Q: The target is a dienelactone hydrolase domain-containing protein from Gammaproteobacteria.

Target sequence: MHYLLVADIFGRTKALENIAAELTTITTTSVTTVDIIDPYQAQMLDFNNEADAYAYFTTEVGLAAYTEQLLQRLLMQTTPVTLIGFSVGAAAVWQLSSHKQLTKVVAATCFYGSQIRYHLDIQPAFPLQLIFPAQEPHFSVSELIRQLAGRANVSIQQVKYLHGFMNRHSDNYDAASCRSFIKELSNE

Starting minibinder: MRFPNMSREEFFEYFDELKELAQEWVRLNDDGEFDADEIKEYLAEKLGLSSEDVDILYELFVEFFDF

Here is the predicted structure of the unmutated complex.
């Protein structure tokens, strides 16, 4: 099994590397490998807060460029891969999920991808799970779920946690839910 | 990304306060019903802004919370 973690605006962090390590070591019957793609060329920028990460991401990268970076990485993939995207990374995964040339992507999980609501014309070509928070301050999560419901290949789970609950650097981090989802992802 | 009447520097002056207000608003509005006018009224009251200024801030608010 091979996973590619698609980072949020914090990029590559020790916290994300710990998630990758936990996924690598859980299976008892097969070798699982985990890679990370991030917006910053694997540089650990160690942002102090979301404001700094946001300012840097929007100034130096942007979602369009990040999505293109993910596309180029996936076009080079030679073996089957499962994607796990967080926030802006989840939106990048969603946008590419209809791309016919990405024949090695076999599944994806997308955590709290708010910008997915701008790309409702996408039909994923592989099984893709959307995990949405209890609510967002700037749009109706329940309405977004209704707009996505019944779509082929798409499964949806709304949780009681808030945006960023999987990321230790987020104000909304929930350690128990993060651990629980890591366990679920490794049992796939 | 557009900033018609508020610079990015002005937006970042409100940044930490906006995060705190958004977290409080989410707790107060836990029934899951979204209404843009309600959050605009909330922000205008908490920040002492006119309705015109809060409309500008709200566009930046949406952009920020998309990440």
């Amino acid at each position: 099994m091979h996973y590619l973690l698609v980072a949020d605006i914090f990029g590559r962090t020790k916290a994300l590397e710990n998630i990758a390590a936990e996924l690598t070591t859980i299976t008892t019957t097969s070798v699982t490998t985990v890679d990370i793609i991030d917006p910053y060329q694997a540089q650990m920028l160690d942002f102090n807060n979301e404001a700094d990460a946001y300012a840097y991401f929007t100034t130096e990268v942007g979602l369009a460029a990040y999505t293109e970076q993910l596309l180029q990485r996936l076009l080079m993939q030679t073996t089957p891969v499962t994607l796990i995207g967080f926030s802006v990374g989840a939106a990048a995964v969603w946008q590419l999920s209809s791309h016919k040339q990405l024949t090695k992507v076999v599944a994806a999980t997308c955590f709290y991808g708010s910008q997915i609501r701008y790309h409702l014309d996408i039909q994923p070509a592989f099984p893709l799970q959307l995990i949405f928070p209890a609510q967002e301050p700037h749009f109706s999560v329940s309405e977004l779920i209704r707009q996505l419901a019944g779509r082929a290949n798409v499964s949806i789970q709304q949780v009681k946690y808030l945006h960023g609950f999987m990321n230790r650097h987020s104000d909304n981090y929930d350690a128990a839910s993060c651990r629980s989802f890591i366990k679920e992802l490794s049992n796939e | 990304m557009r900033f018609p009447n508020m610079s990015r520097e002005e937006f970042f002056e409100y940044f930490d306060e906006l995060k705190e207000l958004a977290q409080e608003w989410v707790r107060l509005n836990d029934d899951g019903e979204f209404d843009a006018d309600e959050i605009k009224e909330y922000l205008a009251e908490k920040l002492g802004l006119s309705s015109e200024d809060v409309d500008i801030l709200y566009e930046l608010f949406v952009e920020f919370f998309d990440f």

A: Every structure and outcome here is a computer prediction, not a laboratory measurement.

Q: The first trial is N29T, in a binder loop where Asn29 only grazes the target's Gln135. What happens?

A: It comes out ahead in the prediction and becomes the parent sequence. Thr29 hydrogen-bonds to Gln135, including through the backbone, while the binder's Asp31 gains contacts with the target's Gln135 and Val141. The shorter, branched side chain may settle the loop against the target.

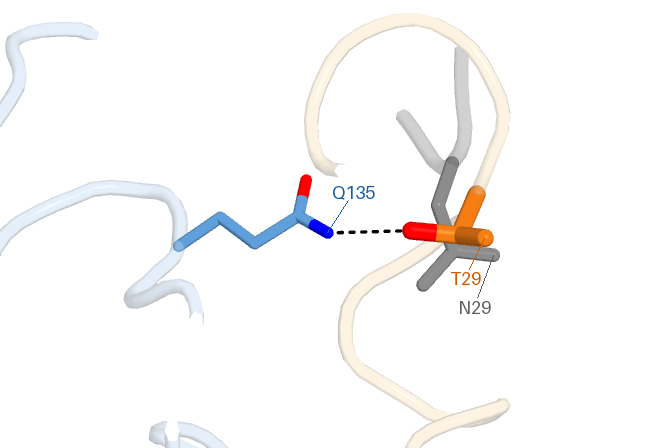
Close-up of N29T near the target's Gln135, with the old side chain gray, the new one orange and target residues blue. Here and below, any dashes link polar atoms that lie close in one sampled model; the discussion ignores those that don't recur across predictions.

Q: What about V26R? Val26, in the binder's first helix, rests against the target's Gln135 and Pro137.

A: That is computed to be strongly unfavorable, with no reliable placement of the binder. A long, charged arginine probably fits poorly where a compact nonpolar group sat.

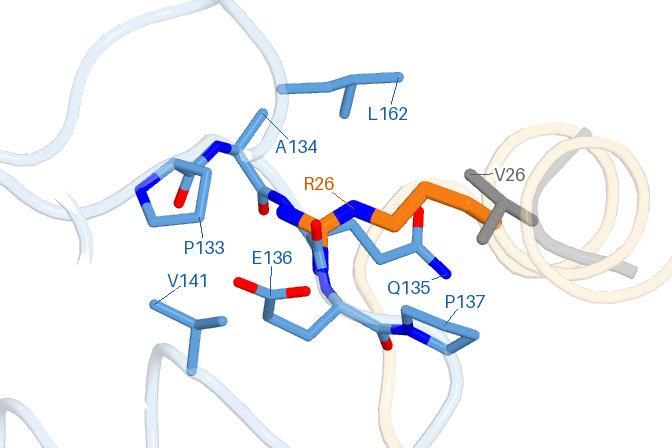
V26R laid onto the parent complex, near the target's Gln135, Pro137 and Leu162.

Q: The binder's loop residue Phe34 lies against the target's His138, Phe139 and Ser140. How does F34Y fare?

A: It falls far behind, and the prediction finds no convincing complex. Tyrosine adds only a hydroxyl, which may lack room or a hydrogen-bond partner here.

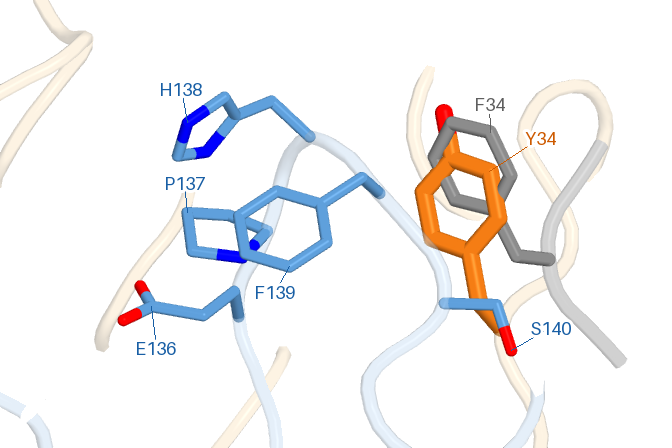
F34Y beside the target's His138, Phe139 and Ser140.

Q: F67N changes the binder's C-terminal residue, which touches the target's Ile9, Tyr54, Phe57, Thr58 and Val88 and makes a backbone hydrogen bond to Ser87. What follows?

A: The mutation is computed to be very unfavorable, leaving the binding arrangement uncertain. A small polar amide presumably cannot fill this largely hydrophobic pocket as the ring does.

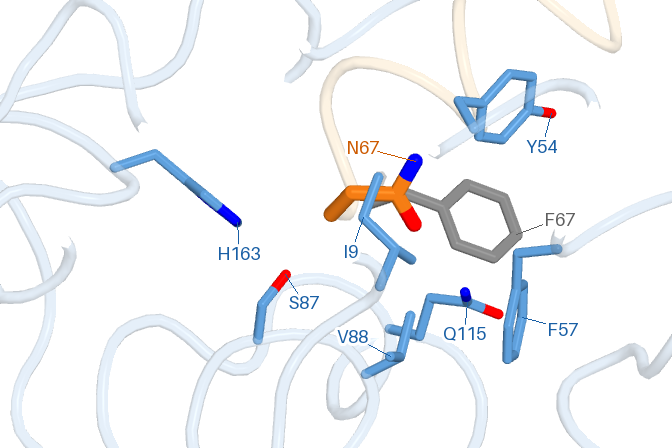
F67N among the target's Ile9, Tyr54, Phe57 and Val88.

Q: And D66F? Asp66, in the binder's third helix, forms a salt bridge with the target's Arg117, hydrogen-bonds to Tyr118 and His138, and holds Gln115 through its backbone.

A: It comes out far behind, with no dependable model of the complex. Phenylalanine has neither charge nor side-chain hydrogen bonding, so it likely leaves this polar cluster unsatisfied.

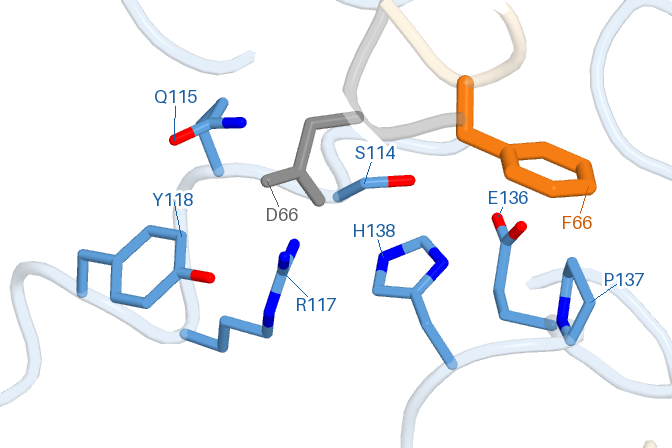
D66F with the target's Gln115, Arg117, Tyr118 and His138.

Q: D31K reverses a charge in the binder's loop. Asp31 touches the target's Gln135 and Ser140 and hydrogen-bonds to the backbone of Val141 and Ser142 and the Ser142 side chain. What is the result?

A: This is computed to be unfavorable. Lys31 only brushes Gln135, although the binder's Phe34 gains contact with the target's Pro137. Aspartate can accept hydrogen bonds from backbone amides at the start of a target helix, and lysine cannot, which probably explains the loss.

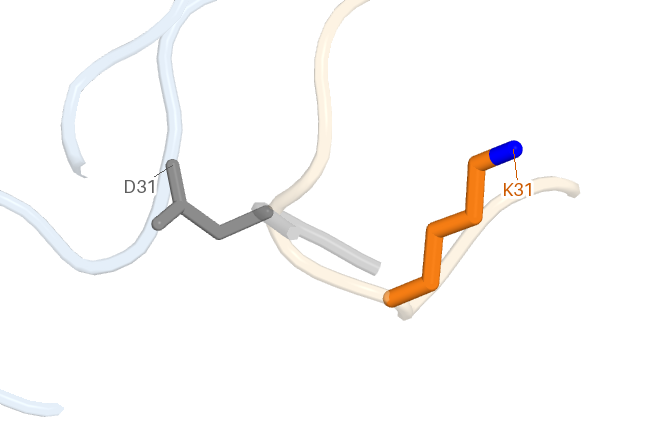
D31K, with the parent binder laid onto the variant's model.

Q: What does F34V do to the binder's contact with the target's His138, Phe139 and Ser140?

A: The design comes out behind, although Val34 reaches the same residues. The binder's Glu63 even gains a hydrogen bond to the target's Tyr54, and its Phe67 a backbone one to His163. Valine probably covers the patch less fully. With tyrosine also losing, the site seems to prefer an unsubstituted ring.

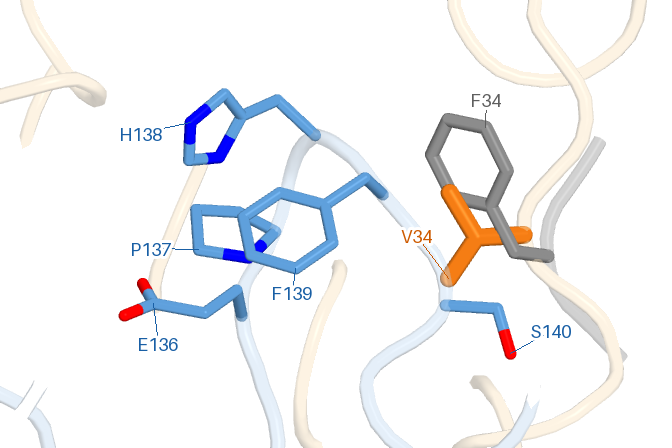
F34V beside the target's His138, Phe139 and Ser140.

Q: Phe64, in the binder's third helix, leans on the target's Glu50 and Tyr54. How does F64A compare?

A: It trails the parent sequence by a wide margin in the prediction. Ala64 touches only Tyr54. The binder's Lys19 loses its salt bridge to the target's Asp171, and its Asp31 loses bonding to Val141. Removing the ring may loosen the fit well beyond this position.

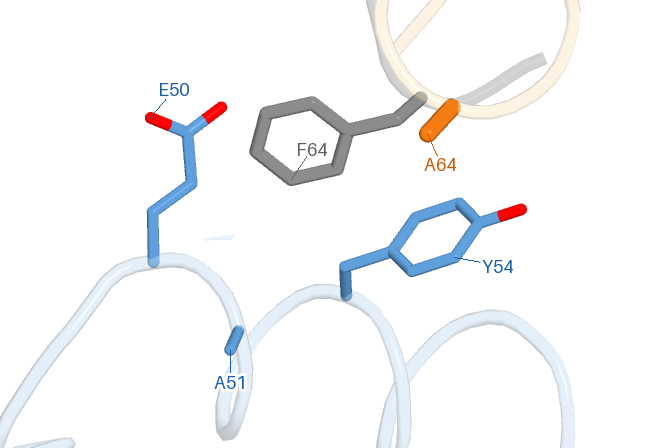
F64A near the target's Glu50, Ala51 and Tyr54.

Q: Next is V62T, in the same helix, where Val62 touches the target's His138. What is predicted?

A: A large setback, with no trustworthy docking. Threonine has nearly valine's shape but trades a methyl for a hydroxyl, suggesting that this position needs to be nonpolar.

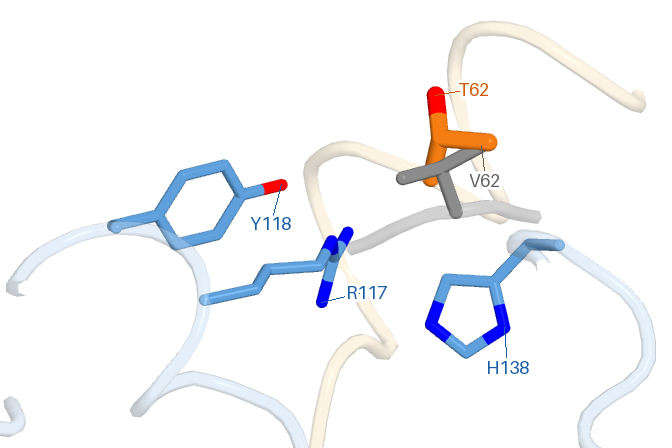
V62T near the target's Arg117, Tyr118 and His138.

Q: Its binder neighbor Phe61 sits against the target's Pro137 and His138. What about F61L?

A: That comes out far behind. Leu61 keeps Pro137 but loses His138, and the binder shifts. Its Phe67 gains contacts with the target's Glu50, Val88 and His163, while its Phe15 leaves Glu50 and its Asp31 loses its hold on Gln135 and the Val141 backbone. A flat ring may be needed to span the proline and histidine.

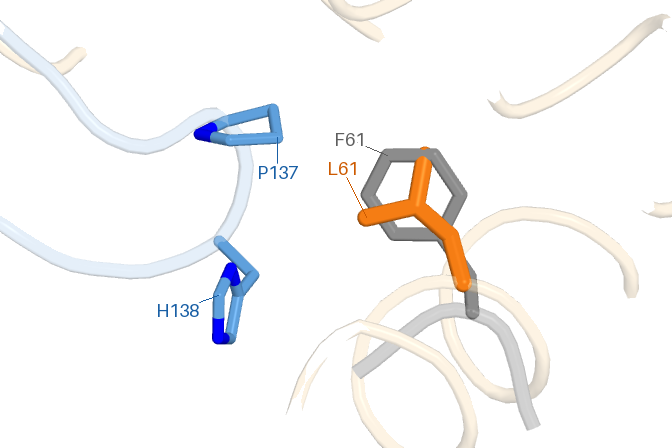
F61L against the target's Pro137 and His138.

Q: The binder's Phe65 also sits against the target's Pro137 and His138, with a backbone hydrogen bond to His138. What about F65N?

A: It is computed to be favorable, so the parent sequence now carries N29T/F65N. Asn65 keeps those contacts. The binder's Phe11 and Phe15 gain the target's Tyr54, its Phe12 moves from Ala55 to Asp52, and its Lys19 loses the salt bridge to Asp171. The smaller residue may let the first helix reseat, though the local contacts do not explain the gain.

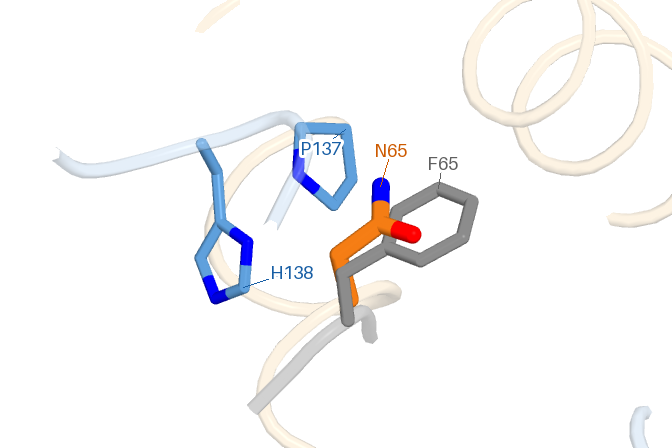
F65N against the target's Pro137 and His138.

Q: On this parent sequence, the binder's Phe34 still meets the target's His138, Phe139 and Ser140. How does F34Y do here?

A: Again it lands far behind, without a credible predicted complex. The extra hydroxyl seems poorly tolerated in either background.

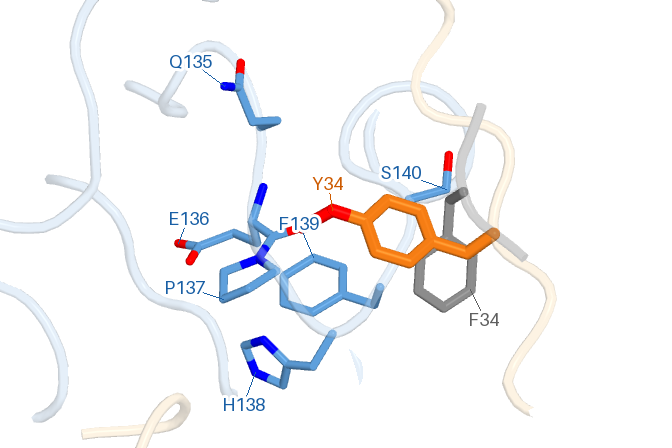
F34Y alongside the target's loop from Gln135 to Ser140.

Q: And F67N, with the binder's Phe67 now touching the target's Ile9, Tyr54, Phe57 and Thr58 and its backbone bonded to Ser87?

A: It remains strongly unfavorable in the computation, and the binder cannot be placed with confidence. This supports reading the ring as a hydrophobic anchor.

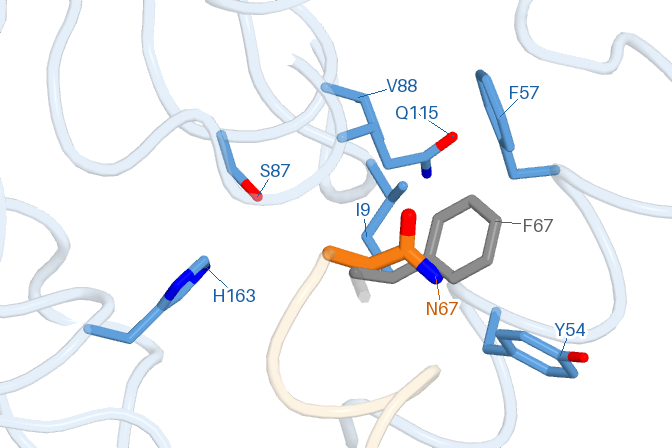
F67N laid onto the parent complex, near the target's Ile9, Tyr54 and Phe57.

Q: The binder's Phe64 now touches just the target's Tyr54. What does F64Y bring?

A: It comes out far behind. Tyr64 still meets Tyr54, but the binder's Phe12, Phe15 and Val26 lose the target's Asp52, Glu50 and Leu162, respectively. As with alanine, the losses appear elsewhere, so phenylalanine's exact size may help position the binder's helices.

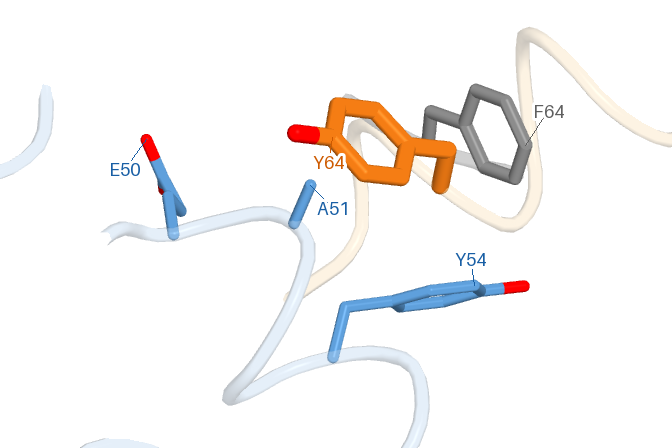
F64Y near the target's Glu50, Ala51 and Tyr54.

Q: The binder's Val26 currently contacts the target's Gln135, Pro137 and Leu162. How does V26R fare on this parent sequence?

A: It is computed to be very unfavorable here too. Arg26 retains only Pro137. The binder's Phe64 gains the target's Ala51, but its Phe11, Phe12 and Phe15 lose Tyr54, Asp52 and Glu50, respectively. Arginine's bulk probably disturbs how the first helix lies.

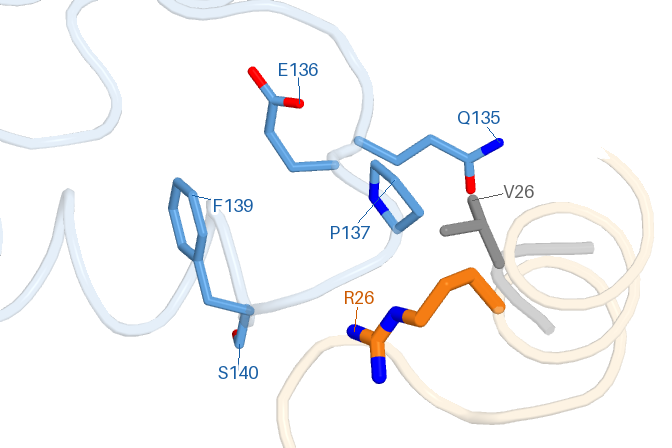
V26R, with the parent binder laid onto the variant's model, near the target's Gln135 and Pro137.

Q: What about V62H, where the binder's Val62 touches the target's His138?

A: The prediction puts it far behind and gives no settled arrangement. Histidine and threonine differ in size but both add polarity, which points to a preference for a small hydrophobic group.

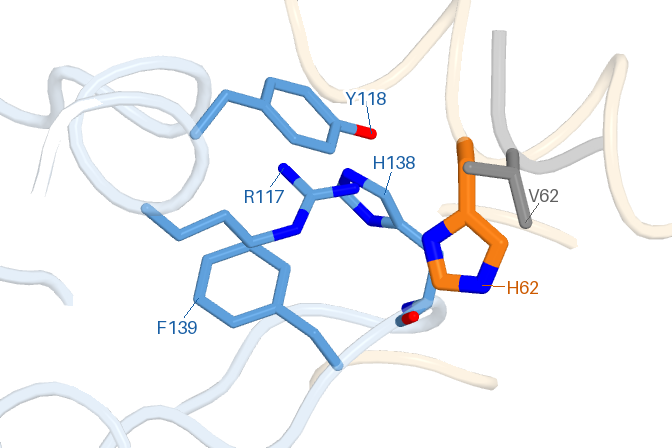
V62H laid onto the parent complex, near the target's Tyr118, His138 and Phe139.

Q: Gln23, in the binder's first helix, hydrogen-bonds to the target's Asn172. What happens with Q23L?

A: It comes out far behind. Leu23 touches the target's Pro137 instead, and the binder's Phe64 gains Glu50, but its Phe11, Phe12 and Phe15 all lose contacts. The hydrogen bond, which leucine cannot make, may keep this helix aligned.

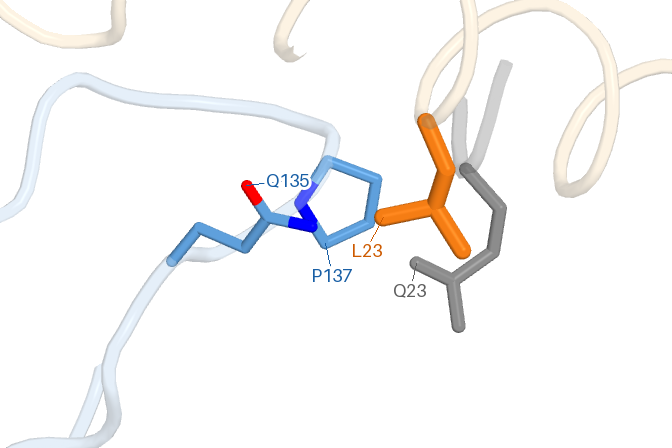
Q23L, with the parent binder laid onto the variant's model, near the target's Gln135 and Pro137.

Q: And Q23A, at that same binder glutamine bonded to the target's Asn172?

A: That is also computed to be strongly unfavorable. Ala23 makes no lasting target contact. The binder's Phe12 slips from the target's Asp52 to Ala55, and its Asp31 lets go of Val141. Both replacements remove the amide, making the lost hydrogen bond the likely common cause.

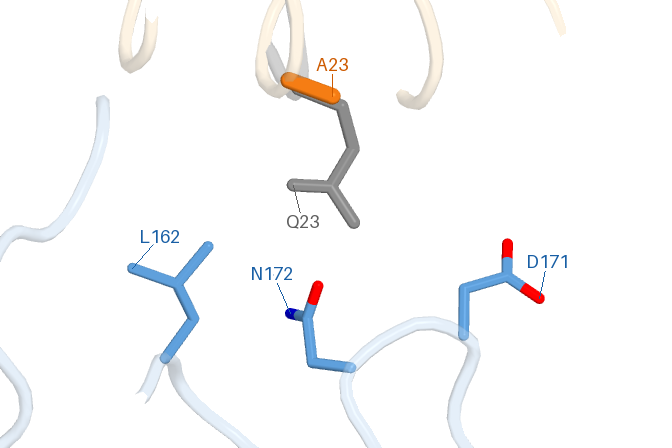
Q23A near the target's Leu162, Asp171 and Asn172.

Q: Which design is best overall?

A: N29T/F65N, which comes out far ahead of the starting design and has a confidently predicted interface.

Final sequence: MRFPNMSREEFFEYFDELKELAQEWVRLTDDGEFDADEIKEYLAEKLGLSSEDVDILYELFVEFNDF

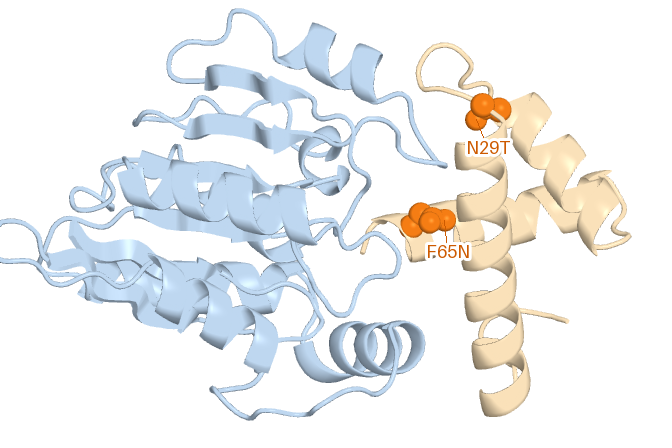
The whole final complex, with the target pale blue, the binder pale orange and the side chains that differ from the start as orange spheres.

Q: What does this target want from a binder?

A: The predictions favor phenylalanine at binder position 67 for the pocket around the target's Ile9, Tyr54 and Phe57, and at 64 against Tyr54. Along the target's loop from Gln135 to Ser140, they favor phenylalanine at binder positions 34 and 61 and compact, nonpolar valine at 26 and 62, while 65 does better with asparagine than with phenylalanine.

They also favor specific polar partners: the binder's Asp66 for the target's Arg117, Tyr118 and His138, its Asp31 for Val141 and Ser142, its Thr29 for Gln135, and its Gln23 for Asn172. The binder's Phe11, Phe12, Phe15 and Lys19 meet the target's helix from Glu50 to Ala55, though no trial changes them.

The changes to avoid, by these predictions, are shrinking the rings at binder positions 34, 61, 64 and 67, adding a hydroxyl at 34 or 64, putting polar groups at 62, placing positive charge at 26 or 31, and making 23 or 66 nonpolar.